Mutations in a minibinder against a bacterial phosphotyrosine protein phosphatase I domain-containing protein

Target, phosphotyrosine protein phosphatase I domain-containing protein: MKKILFVCSQNRLRSPTAEQVVASRPDLEVDSAGTNNEAENPLTSELVRWADVIVVMEKIHRRKVQQRFRSSLNGKRLNCLDIPDDYAFMVLALITPRHARLDRHLPIS

Starting minibinder: MLKEILKAFFKEQFRRIKKENDGEEELEILGRGVFLHVMSKLGEPASPEERQEAKEAYEEALNEVMNQ

In silico complex, binder last:
Amino acid sequence: MKKILFVCSQNRLRSPTAEQVVASRPDLEVDSAGTNNEAENPLTSELVRWADVIVVMEKIHRRKVQQRFRSSLNGKRLNCLDIPDDYAFMVLALITPRHARLDRHLPIS
Amino acid sequence: MLKEILKAFFKEQFRRIKKENDGEEELEILGRGVFLHVMSKLGEPASPEERQEAKEAYEEALNEVMNQ
């Protein structure tokens, strides 16, 4: 069983939709953490030590993890996805513009 | 519209990851990271329909890149 730790800023990774995607590989043990102190699951040295593979989203996350958890990272694989910070904001602006979304009147199941 | 935009974004990221890594297992692992990042940015403002579109875009993009 390989232990994968995904790291972002705020750790909003516990949504039902995200959990469905994560659960599709039962041979992986997956957790997530945020680098912000206000994150739902703040990154700790224990989580870093638990992981076999750590996946950070952006270069700033890699830098924060390396700076704050250097001793816990000893010998661990740290992967960076290099996702541009502004792409997700552009996508969010497209899906939640308040003035354009009459679709919000649709029933919520 | 949202699905098509996200699918193109996902395919761009997945092609880059596949090119940088020699294993399809790594694309599956790292690709989930890309999806989780998008979902973390969508957050609570996104409707259930928008979250489902993002999931479908991810699944389609991953499958298409895996089979290339």

All structures and binding outcomes here are model predictions, not experimental measurements.

Trial 1. I5P leaves predicted binding about the same. In the binder's first helix, proline rests on target Leu94 as isoleucine does, and is perhaps tolerated because it lies near the helix's start. The starting design remains the parent.

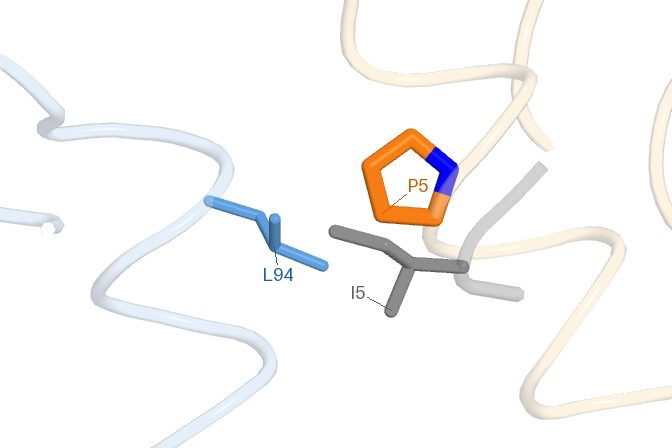
I5P beside target Leu94, with the old side chain gray, the new one orange and target residues blue. These views use one predicted model apiece and draw its polar contacts as dashes; the text counts only contacts that most of the models share.

Trial 2. G31A+H37W+R51E is predicted to strengthen binding and becomes the parent. In helix 2, Trp37 gives up histidine's contact with target Glu58, keeps Met57 and Ile83, and adds Leu81, Ala88 and Val91, a hydrophobic patch suited to a large ring. In helix 3, Glu51 hydrogen-bonds to target Thr17, which arginine only grazes. Position 31 makes no lasting contact either way. Trp37 and Glu51 may both contribute.

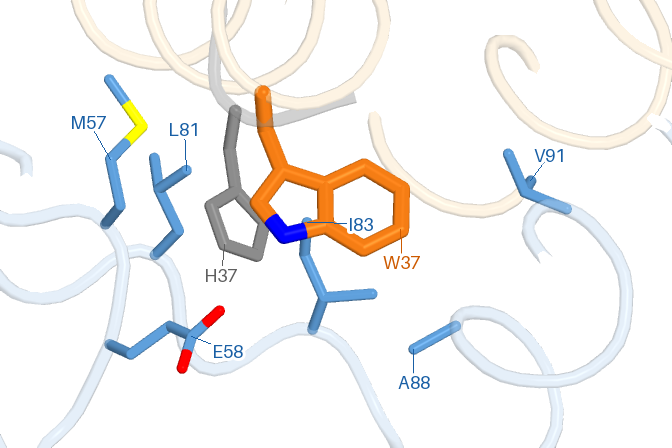
H37W with target Met57, Glu58, Leu81, Ile83, Ala88 and Val91.

Trial 3. R32F+G33W+E51Y scores below the parent and is dropped. Phe32 loses arginine's hydrogen bonds to target Val21 and Ser24 and its packing on Phe6 and Val22. Trp33 presses on target Phe6, Val55, Met57 and Leu81, while Tyr51 trades the Thr17 hydrogen bond for packing on Gln20 and Val21. The binder shifts, possibly to accommodate the added bulk.

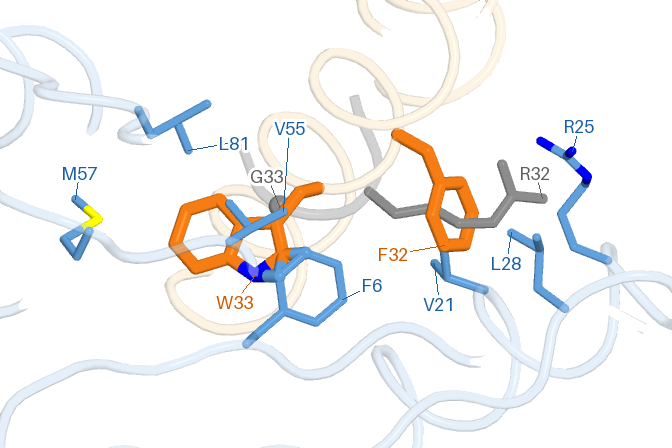
R32F and G33W with target Phe6, Val21, Arg25, Leu28, Val55, Met57 and Leu81.

Trial 4. R32M is predicted to bind more tightly and is carried forward. Methionine cannot make arginine's side-chain hydrogen bonds, but keeps target Phe6 and Val22 and packs against Arg25. A flexible, uncharged chain probably suits this hydrophobic spot beside a positive charge. Binder Trp37 also gains a hydrogen bond to target Glu58.

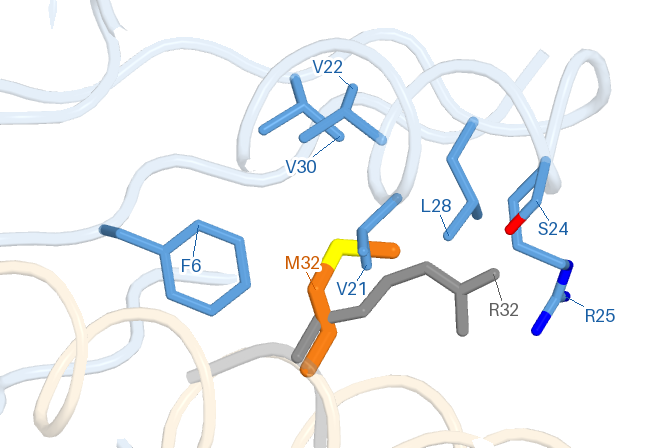
R32M with target Phe6, Val21, Val22, Ser24 and Arg25.

Trial 5. With E28L+V34P+E44N, predicted affinity is lower, and the parent stands. Leu28 replaces a salt bridge to target Arg25 with a backbone hydrogen bond, and Asn44, in a loop, largely withdraws from target Arg12. Pro34 keeps valine's contact with target Leu81 but may strain the middle of helix 2.

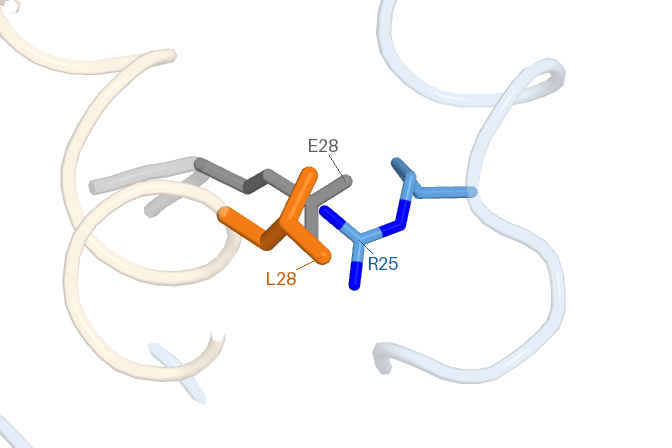
E28L beside target Arg25.

Trial 6. L42I+P45V scores level with the parent and is not kept. Ile42 still packs on target Ile95 but lacks leucine's backbone hydrogen bond to His99. Val45 brings the loop onto Ile95 too, so gain and loss may cancel.

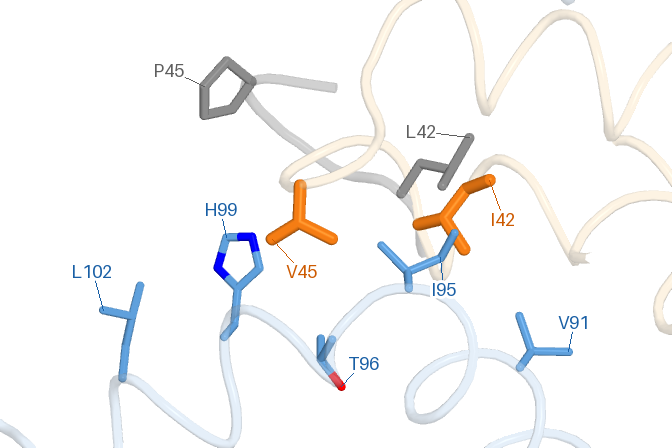
L42I and P45V near target Val91, Ile95 and His99.

Trial 7. K41V+E51F is predicted to weaken binding and is discarded. Val41 keeps target Leu92 but forfeits lysine's salt bridge to Glu58. Phe51 lies against target Thr17 and Gln20 without glutamate's hydrogen bond. Packing seems a poor substitute for one or both polar contacts.

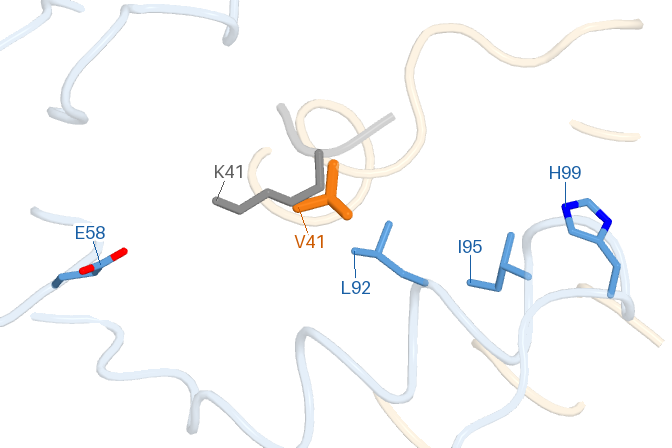
K41V near target Glu58, Leu92, Ile95 and His99.

Trial 8. G33N+K41H+E50Y is predicted to bind more weakly, so the parent stays. His41 loses the salt bridge to target Glu58, and Tyr50 loses glutamate's to Arg98, only brushing Leu94 and Ile95. Asn33 sets a polar amide against hydrophobic target Val55 and Leu81. Any of these could be costly.

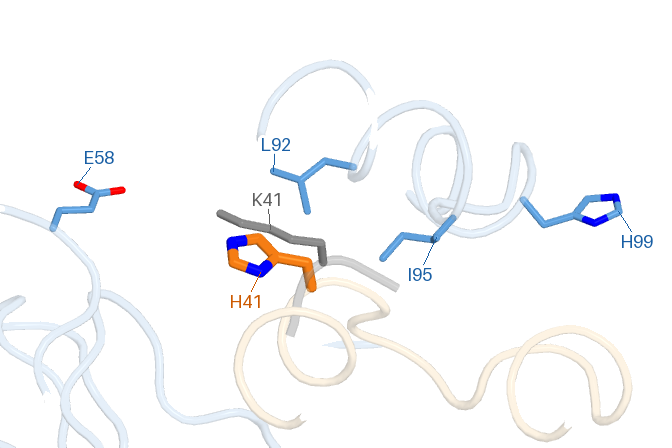
K41H near target Glu58, Leu92, Ile95 and His99.

Trial 9. For L2M+E12F+G33P, predicted binding is weaker, and the parent is retained. Met2 loosens leucine's contact with target Leu94, while Phe12 packs on Tyr87 as glutamate does. Pro33 reaches target Phe6, Val55 and Leu81, but may distort helix 2.

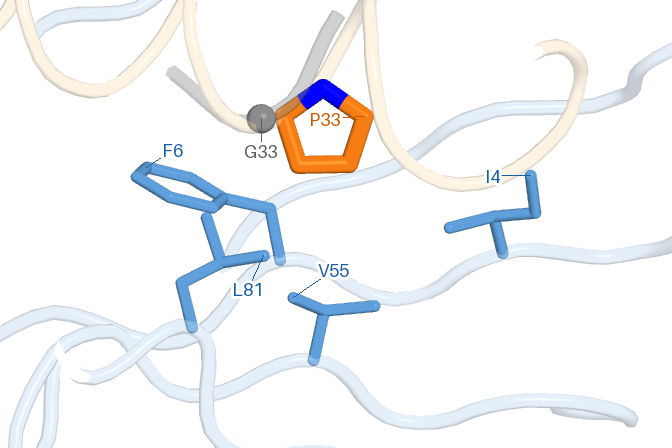
G33P with target Ile4, Phe6, Val55 and Leu81.

Trial 10. P45V alone makes no appreciable difference to predicted affinity and is set aside. Proline has no stable target contact, and valine merely grazes target Ile95, apparently too little to matter.

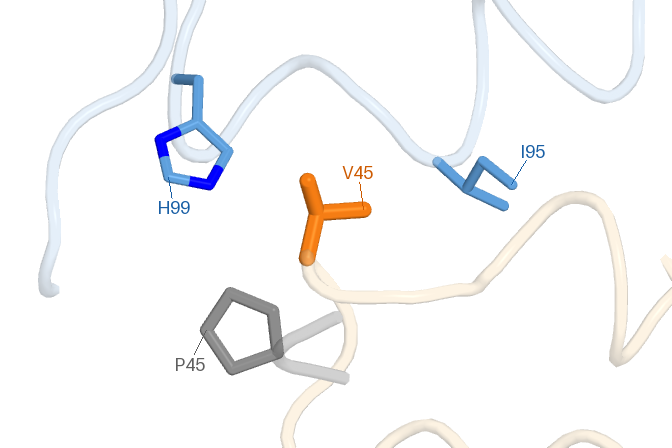
P45V near target Ile95 and His99, with the old binder overlaid on the new pose.

Trial 11. F35D+E44Q scores far below the parent and is rejected. Asp35 abandons phenylalanine's packing on target Val21 and hydrogen-bonds to Ser15 and Thr17, Gln44 leaves target Arg12, and the binder sits differently. Replacing a hydrophobic ring with a charge is the likelier cause, though it is not tested alone.

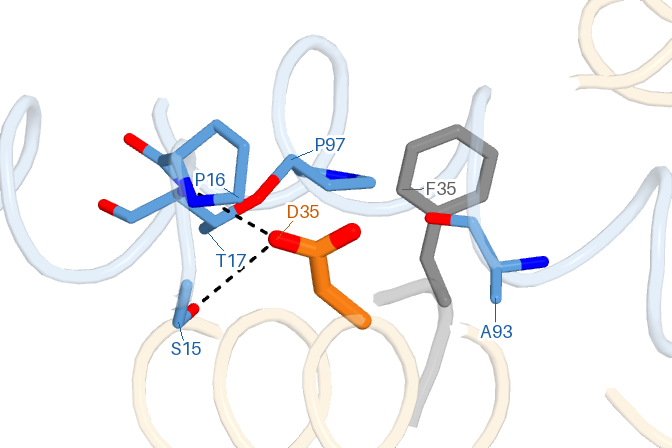
F35D with target Ser15, Pro16 and Thr17, the old binder overlaid on the new pose.

Trial 12. I5P+S40L raises predicted affinity and becomes the parent. Ser40 in helix 2 scarcely reaches target Arg12, whereas leucine packs on Cys8, Leu13 and Met57, seemingly filling vacant hydrophobic space. Pro5 stays on target Leu94. Since I5P alone is neutral in the starting design, Leu40 probably supplies the gain.

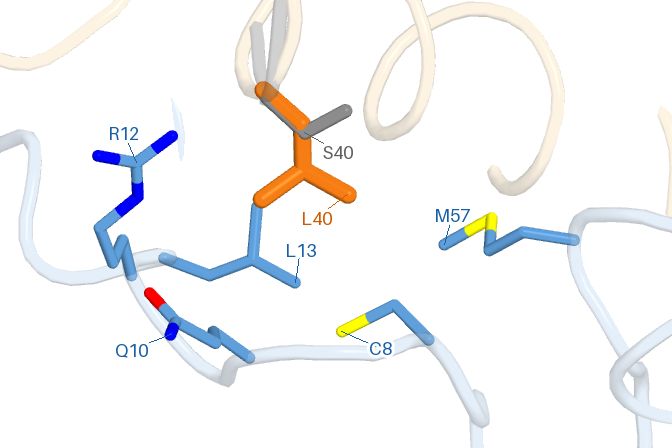
S40L with target Cys8, Gln10, Arg12, Leu13 and Met57.

Trial 13. E26Q+E28R scores above the parent and replaces it. Early in helix 2, Gln26 hydrogen-bonds to target Asn79, which glutamate hardly reaches. Arg28 gives up the salt bridge to target Arg25, but binder Glu25 takes it over, leaving target Lys2. The new hydrogen bond may help, with the exchange of partners offsetting the loss.

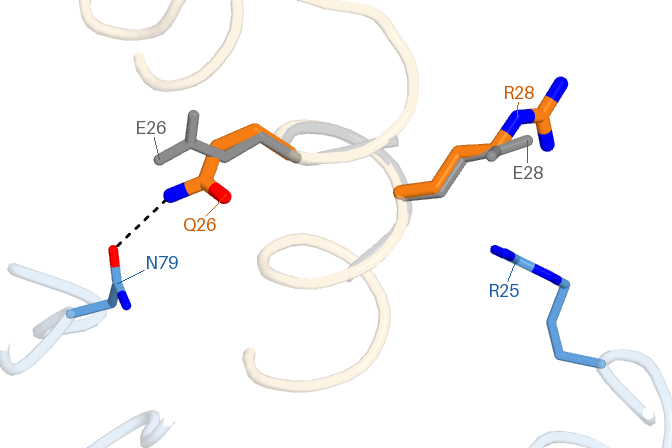
E26Q and E28R with target Arg25 and Asn79.

Trial 14. Predicted binding is stronger with M1S+P45V, and both mutations are kept. Val45 now packs on target His99, and binder Leu40 adds target Arg12. Position 1 has no steady contact before or after. Because P45V alone is neutral in an earlier parent, the contacts do not clearly explain the gain.

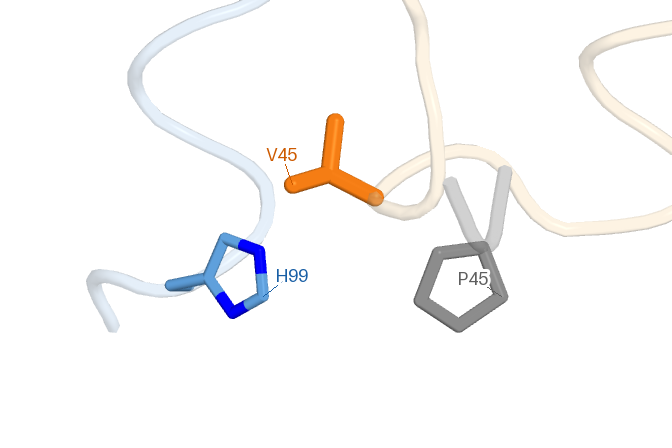
P45V beside target His99, with the old binder overlaid on the new pose.

Trial 15. Q13W+K55Y is predicted to bind much more weakly and is dropped. Trp13 in helix 1 covers target Asp82, Ile83, Pro84 and Tyr87, where glutamine makes little contact, and Tyr55 keeps lysine's partners, target Thr17 and Val21. Binder Arg16 loses its hydrogen bonds to the backbone of target Leu81 and Asp82, and binder Trp37 leaves Leu81. The new tryptophan may crowd them out.

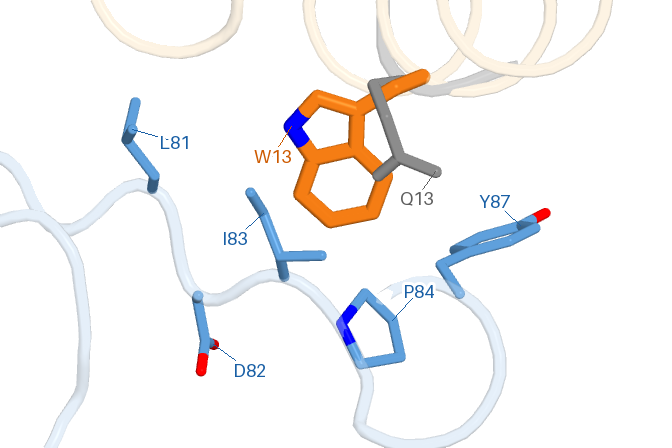
Q13W with target Leu81, Asp82, Ile83, Pro84 and Tyr87.

Trial 16. R28N+V45M leaves predicted affinity essentially unchanged and is not adopted. Asn28 hydrogen-bonds to target Arg25, which arginine only skims, while Met45 loses valine's contact with target His99. The effects may offset each other, or both be small.

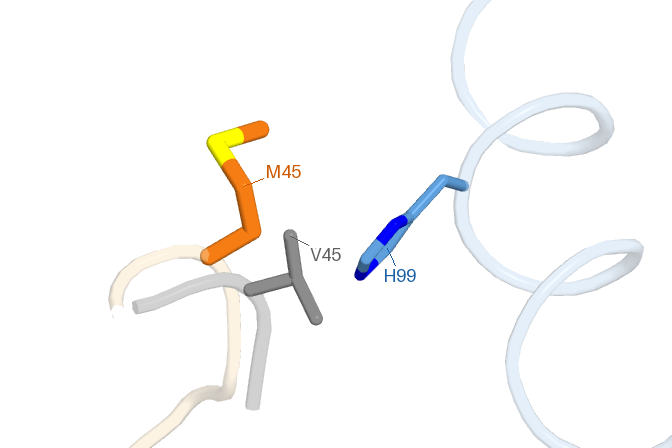
V45M near target His99.

The best design is that of trial 14, which carries M1S+I5P+E26Q+E28R+G31A+R32M+H37W+S40L+P45V+R51E. It is predicted to bind far more tightly than the starting design, with a confidently modelled interface.

Final minibinder: SLKEPLKAFFKEQFRRIKKENDGEEQLRILAMGVFLWVMLKLGEVASPEEEQEAKEAYEEALNEVMNQ

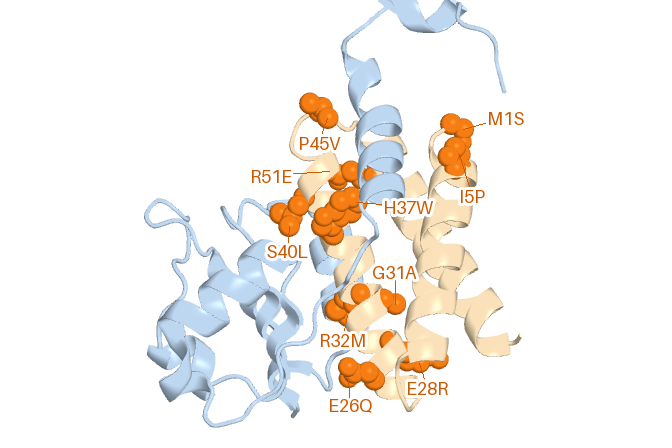
The final complex, with the target pale blue, the binder pale orange and side chains that differ from the start as orange spheres.

The predictions favor a hydrophobic face on binder helix 2: a flexible, uncharged Met32 on target Phe6 and Val22, aromatic Phe35 on Ala18 and Val21, large Trp37 among Met57, Leu81, Ile83, Ala88 and Val91, and aliphatic Leu40 on Cys8, Leu13 and Met57. Binder Leu2, Leu6 and Phe9 extend this packing over the target's helix from Tyr87 to Leu94. Around that core, the higher-scoring designs pair binder Arg16 with the target backbone at Leu81 and Asp82, Gln26 with Asn79, Lys41 with Glu58, Glu44 with Arg12, Glu50 with Arg98, and Glu51 with Thr17.

The predictions disfavor designs with a charge at binder position 35, proline within helix 2, replacements for Gly33, tryptophan at 13 together with tyrosine at 55, or substitutions that remove the polar contacts at 41, 44, 50 and 51. All these warnings come from combined mutations, so individual effects remain uncertain. Extra contact alone does not ensure tighter predicted binding.